User: The target is a GAF domain-containing protein from Spirochaetales.

Target sequence: MELHNSEGMLEQLAALIRDWDGSVLRRYCHLANASALLAEHLGDINWVGFYLVDDSGQNLMLGPFQGKVACTDIPFSRGVCGLCARTGKSVRVDDVHAFADHIACDSASNSEVVAPLVDAKGRVVGVLDVDSPTLSRFTLEDQKLLDDAAKIISQLLYS

Starting minibinder: QSREEIIEEKLKEFEEFLQEKKAKGDPDYEKVIEYAANYLPVLQLMFDLFVREEEAGEEELAEATFKEFVKFEVNSMKRAKELVEEAEKEKAAQ

The predicted pose of the binder on its target:
Amino acid sequence: MELHNSEGMLEQLAALIRDWDGSVLRRYCHLANASALLAEHLGDINWVGFYLVDDSGQNLMLGPFQGKVACTDIPFSRGVCGLCARTGKSVRVDDVHAFADHIACDSASNSEVVAPLVDAKGRVVGVLDVDSPTLSRFTLEDQKLLDDAAKIISQLLYS
Amino acid sequence: QSREEIIEEKLKEFEEFLQEKKAKGDPDYEKVIEYAANYLPVLQLMFDLFVREEEAGEEELAEATFKEFVKFEVNSMKRAKELVEEAEKEKAAQ
Repeated sequence: MELHNSEGMLEQLAALIRDWDGSVLRRYCHLANASALLAEHLGDINWVGFYLVDDSGQNLMLGPFQGKVACTDIPFSRGVCGLCARTGKSVRVDDVHAFADHIACDSASNSEVVAPLVDAKGRVVGVLDVDSPTLSRFTLEDQKLLDDAAKIISQLLYS
Repeated sequence: QSREEIIEEKLKEFEEFLQEKKAKGDPDYEKVIEYAANYLPVLQLMFDLFVREEEAGEEELAEATFKEFVKFEVNSMKRAKELVEEAEKEKAAQ
């Protein structure tokens, strides 16, 4: 009947992506499906997807996502995504326009949560990024849910 | 005055603002206090990051983090004060 509670979403995510063969291409497939699953479960959002740390270790490149056309590159020095990548901690922002260097890849976005993808060695390998057109869309519970989703993805796809 | 001292001073001012409103015990400020407190974790992350970047000699990153911190704190404090003013106006109209 109802399949959209927070624990149900995390269970579905884990089941969706658990069969990873270790290949880069299969990881990309799973990230794409993960973005679709999250978009299905999260109300009142306009973007959900991934940015992945490139070979320089100082730049995030666009990965799979749901939403409008986005920036292809976000340097670690900029934005909520950059702060998350540098700190390795999830970041929840009630108003993205409070950020000095907010890059408005989609001017409709007003609030944001970014959670880190962390490999088995403790290195940030990417971020899960979720935007909403509604100010203060995300609660502490939402931040925890998305942080837990990022941990599942990290454990299954970046071990 | 060093960037670290400026950051510490601004964090103290923000925390003192919240403690002053909390100490008044007015229920109408509860939403304002919660809203403003939502910014403290981000401010603390920026401070911790700034310290780490300075200690590592990453000057370009440290300067970027400092600028992000100052602007975010200023915007957050301004918003918090606006919410206090709105709550006071609503109470006075009752």

All structures and binding outcomes here are computational predictions, and none has been measured.

The first design is Y35F, in the binder's second helix, where Y35 rests against target D94. How does it fare?

Model: It gives a predicted loss. F35 only grazes D94, although binder N38 now packs against target R92 and binder Y39 hydrogen-bonds to the D94 backbone. Removing the hydroxyl may loosen the fit here. The starting design remains the running best.

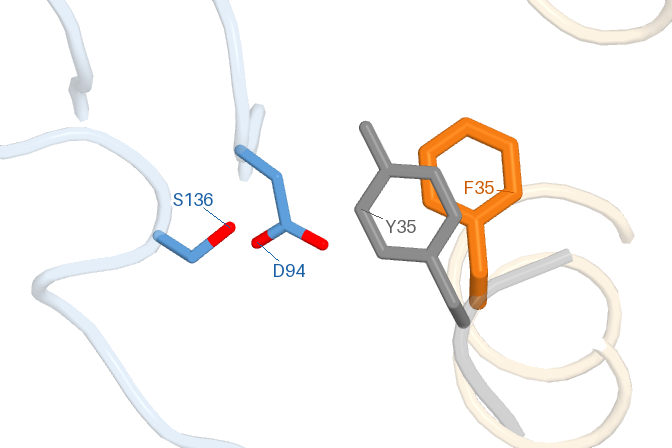
Y35F beside target D94 and S136, with the old side chain gray, the new one orange and target residues blue. Each close-up shows one of several predicted models, with close polar atoms joined by dashes; a bond that most other predictions lack is treated as absent in the text.

User: What about N75Q, in the third helix? N75 lies against target A98 and hydrogen-bonds to its backbone.

Model: The predicted loss is large, and no reliable bound arrangement emerges. Glutamine keeps the amide but adds a methylene, so it probably overshoots a backbone partner that asparagine reaches neatly.

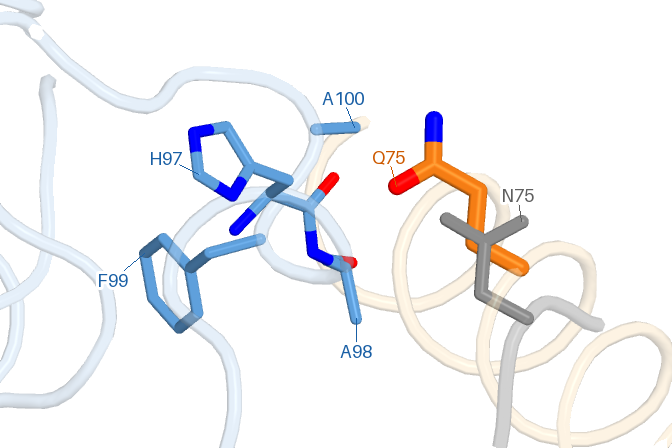
N75Q with target H97, A98, F99 and A100.

User: Binder L49, in the second helix, packs against target R86 and T87. What does L49H do?

Model: It also brings a large predicted loss, with the binder's placement uncertain. Leucine likely suits the nonpolar parts of those helical residues better than a flat, polar ring does.

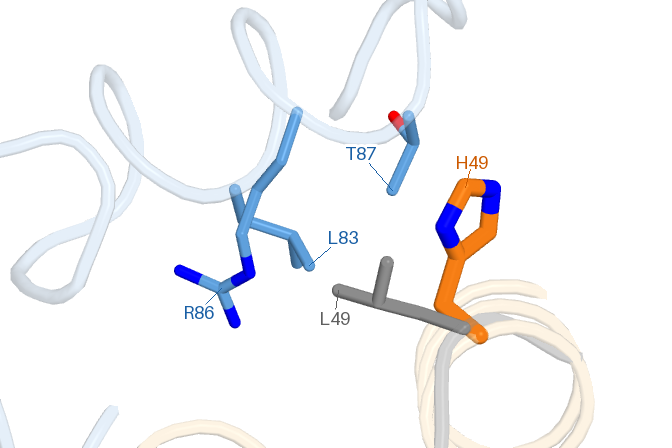
L49H with target L83, R86 and T87.

User: And Y39M? Y39, on the same helix, only brushes target D94 and D95.

Model: This is a predicted gain and becomes the running best. M39 lightly touches D94, D95 and A98, while binder L45 picks up target L83. A slimmer, flexible side chain may let the helix settle more closely, though its own faint contacts explain little.

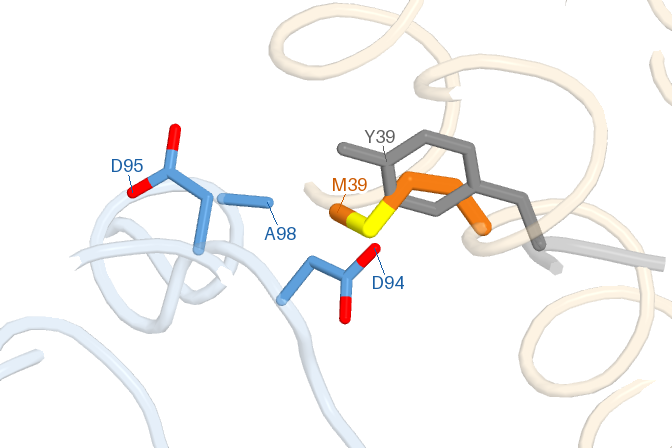
Y39M with target D94, D95 and A98.

User: With M39 in place, what comes of E60G? E60, in the third helix, has no stable contact with the target.

Model: The prediction is essentially unchanged. G60 makes no lasting contact either, so this position seems to matter little to the interface. E60 stays.

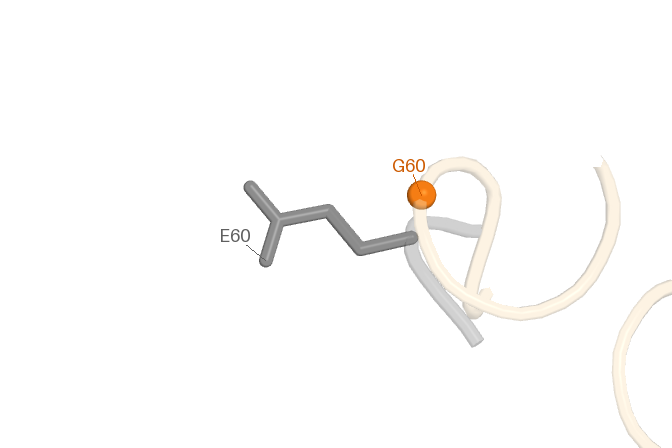
E60G, with no target residue near enough to draw.

User: R52, in the binder's second helix, hydrogen-bonds to the backbone of target R86. How does R52F compare?

Model: It comes out about level with the running best and is not kept. F52 finds no consistent partner, which suggests the hydrogen bond contributes little.

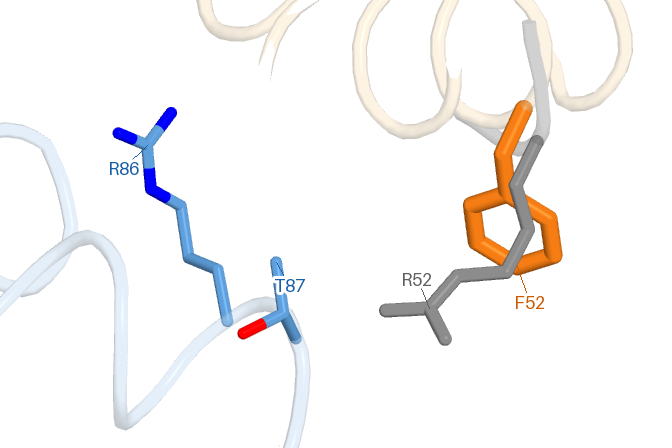
R52F with target R86 and T87.

User: What happens with E68D? In the running best, third-helix E68 packs against target F99 and sits near the like charge of target D101.

Model: There is no clear predicted change, so E68 remains. D68 just skims target S77 and R86. Giving up the F99 packing may be offset by less repulsion from D101.

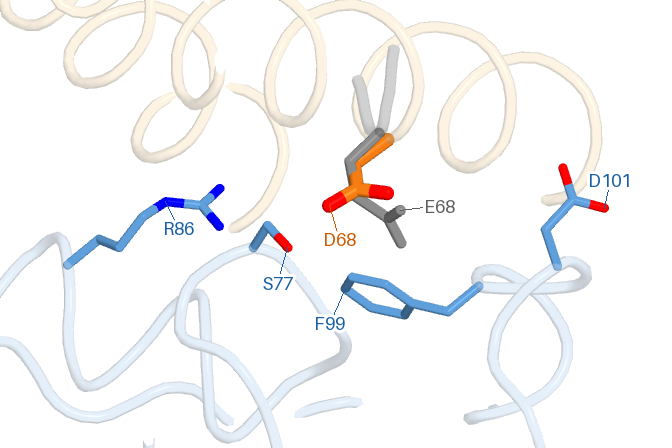
E68D with target S77, R86, F99 and D101.

User: How about R52I, again replacing the arginine that bonds to the target's R86 backbone?

Model: Once more the prediction holds level, and R52 stays. I52 has no persistent contact, while binder N38 adds packing against target R92. With both an aromatic and a branched replacement tolerated, the arginine appears dispensable.

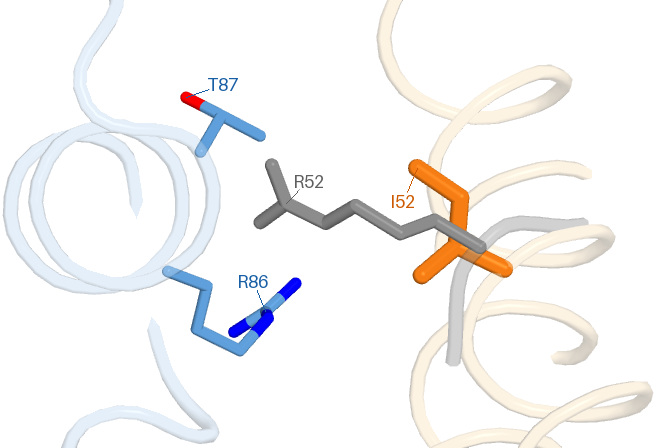
R52I with target R86 and T87.

User: T65, in the binder's third helix, hydrogen-bonds to target R86. What does T65D give?

Model: A predicted loss, so the running best stands. D65 forms a salt bridge with R86, but binder M46 loses its packing against target F99. The new charge pair may pull the binder away from a more valuable hydrophobic contact.

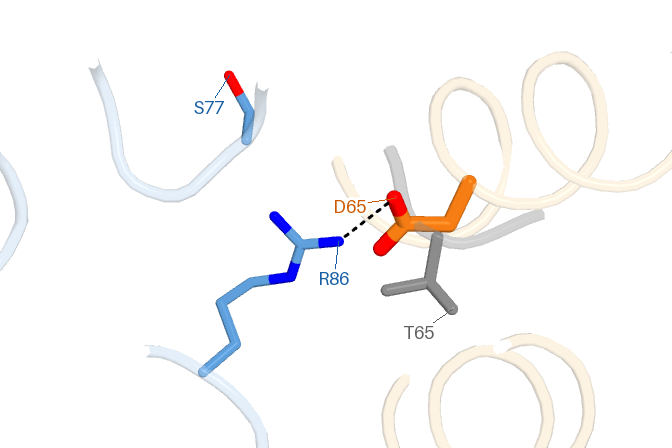
T65D with target S77 and R86.

User: What about N38M/L49K? Binder N38 hydrogen-bonds to and packs against target D94, and binder L49 rests on target R86 and T87.

Model: Together they produce a large predicted loss, without a dependable model of the complex. Methionine cannot replace the amide's hydrogen bond, and lysine would bring positive charge beside R86. The earlier L49H result makes position 49 a suspect, but neither substitution is tested alone.

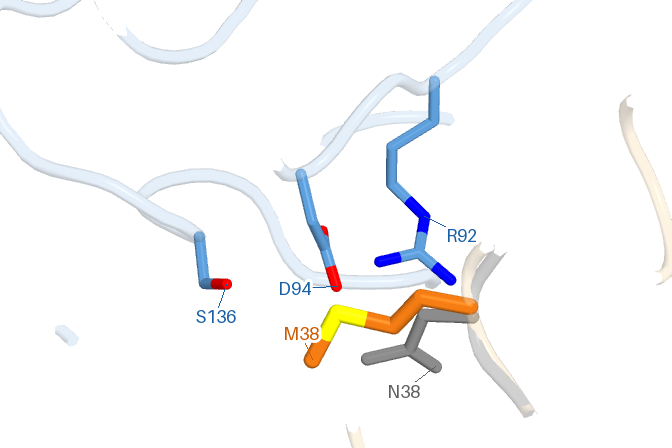
N38M with target R92, D94 and S136, the variant overlaid on the earlier design's pose.

User: Next is L61W/K71Q, both in the third helix. L61 grazes target R86, and K71 only lightly touches target A98 and D101. What is the outcome?

Model: The pair yields a predicted gain and joins Y39M in the running best. W61 spreads across target Q58, F76, S77 and R86, and Q71 packs against target A100. Binder M39 also now packs against target V93 and D95. The broad indole plausibly covers surface that leucine cannot reach, but the gain cannot be assigned to either substitution separately.

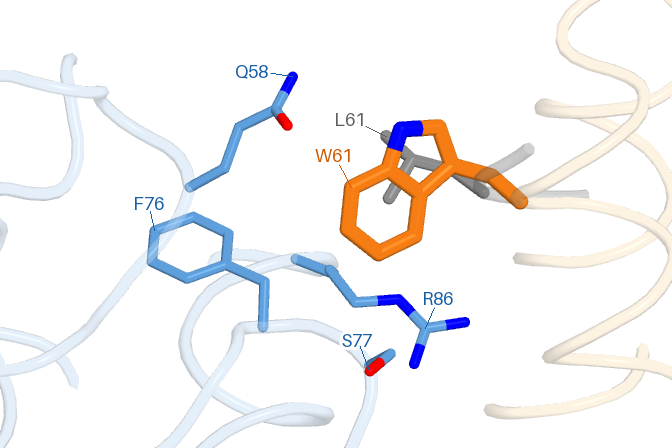
L61W with target Q58, F76, S77 and R86.

User: On that background, how does E68Y/R79E do? Binder E68 now has a salt bridge to target R86 and packs against target F99, while binder R79 brushes target D95.

Model: The result is a large predicted loss, and the binding geometry is left uncertain. Tyrosine removes the salt bridge and may crowd the site, while E79 would put negative charge near D95. Either or both could be responsible, and neither is kept.

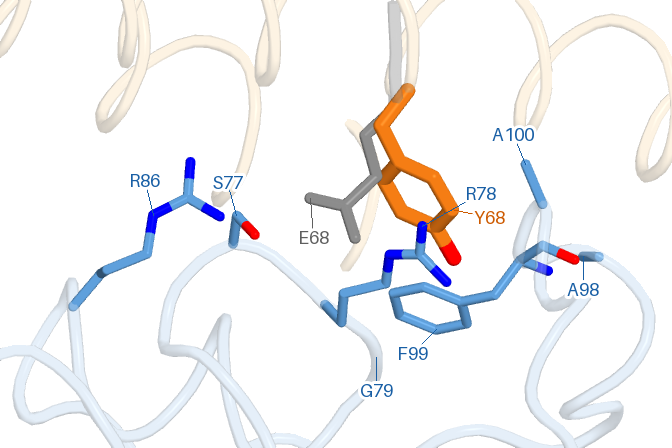
E68Y with nearby target residues including R86 and F99, the variant overlaid on the earlier design's pose.

User: L45, in the binder's second helix, nestles against target L83, T87 and K89. What about L45W?

Model: A large predicted loss follows, with no trustworthy docked structure. Leucine already has neighbours on several sides, so tryptophan is probably too bulky. At position 61, by contrast, it replaces a leucine that hardly reaches the target.

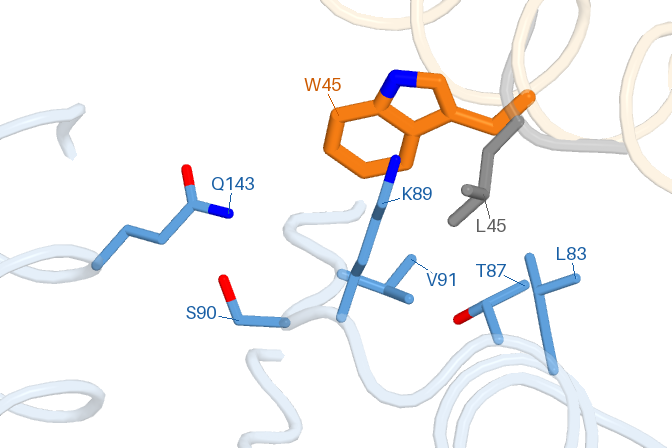
L45W with nearby target residues including L83, T87, K89 and V91.

User: Binder Q71 packs against target A100. How does Q71M fare?

Model: Predicted binding stays about the same, and Q71 is retained. M71 packs against A100 too, suggesting that this contact needs a side chain of similar reach more than it needs an amide.

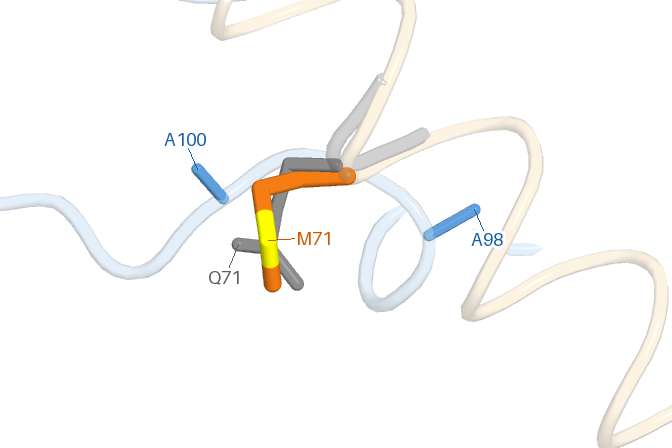
Q71M with target A98 and A100.

User: What does Y35F do now that the binder carries M39, W61 and Q71? Here Y35 hydrogen-bonds to target D95 and packs against it.

Model: This time it is a predicted gain, and it enters the running best. F35 gives up the hydrogen bond but packs against both D94 and D95, whereas in the first design it only grazed D94. Having methionine at position 39, one helical turn away, may let the ring sit better, though the other substitutions could also contribute. The same substitution can have opposite effects in different backgrounds.

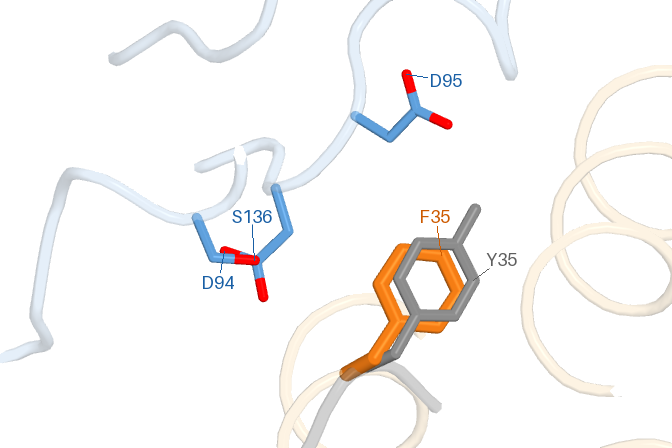
Y35F with target D94, D95 and S136.

User: And E9Q? E9, in the binder's first helix, makes no lasting contact with the target.

Model: The prediction barely moves, and E9 stays. Q9 is also away from the interface, so removing the charge probably has little bearing on it.

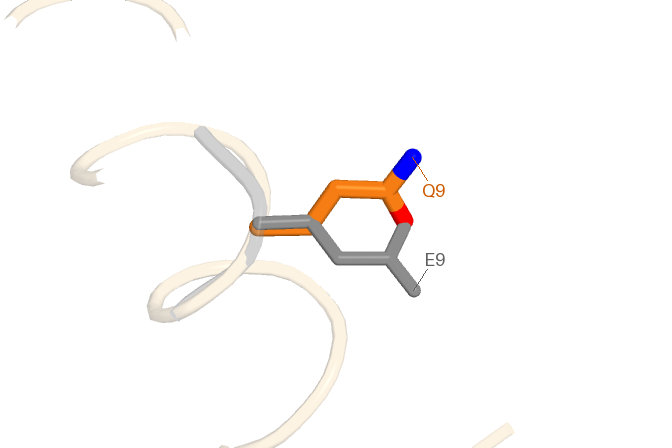
E9Q, with no target residue close enough to show.

User: Which design is best overall, and what does this target want from a binder?

Model: The best is Y35F/Y39M/L61W/K71Q, a large predicted gain over the start with a confidently modelled interface.

Final sequence: QSREEIIEEKLKEFEEFLQEKKAKGDPDYEKVIEFAANMLPVLQLMFDLFVREEEAGEEEWAEATFKEFVQFEVNSMKRAKELVEEAEKEKAAQ

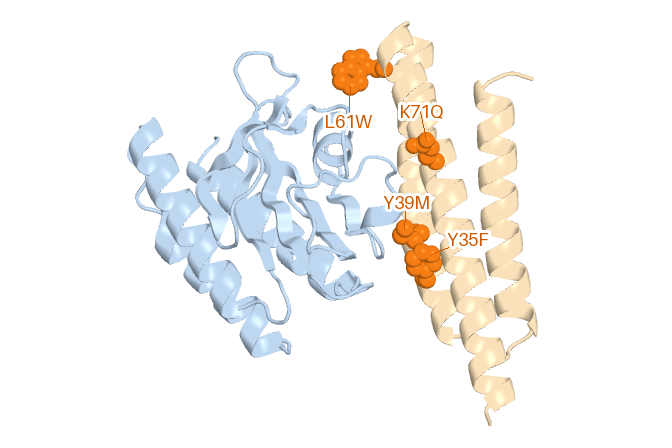
The final complex, with the target pale blue, the binder pale orange and side chains that differ from the start as orange spheres.

The predictions favor a hydrophobic stripe along the binder's second helix: V42 on target V91, L45 on L83, T87 and K89, M46 on L83 and F99, and L49 on R86 and T87. From the third helix, binder F72 covers target A98 and F99. Of these positions, only 45 and 49 are varied, and leucine is preferred at both.

Short amides supply the polar anchors, with binder N75 bonding to the target's A98 backbone and binder N38 to target R92 and D94. The evidence is more direct for N75, which is changed alone. An acidic residue at binder position 68 complements target R86.

Around this core, the predictions favor methionine at binder position 39 against target V93 and D94, and phenylalanine at 35 once the other retained substitutions are present. They also favor W61, on target Q58, F76, S77 and R86, together with glutamine or methionine at 71 on target A100. Binder positions 9, 52 and 60 tolerate the changes tried.

The predictions argue against extra bulk at binder position 45, polar or positive side chains at 49, a longer amide at 75 and the E68Y/R79E pair. They also disfavor aspartate at 65, where a new salt bridge comes with lost packing on target F99.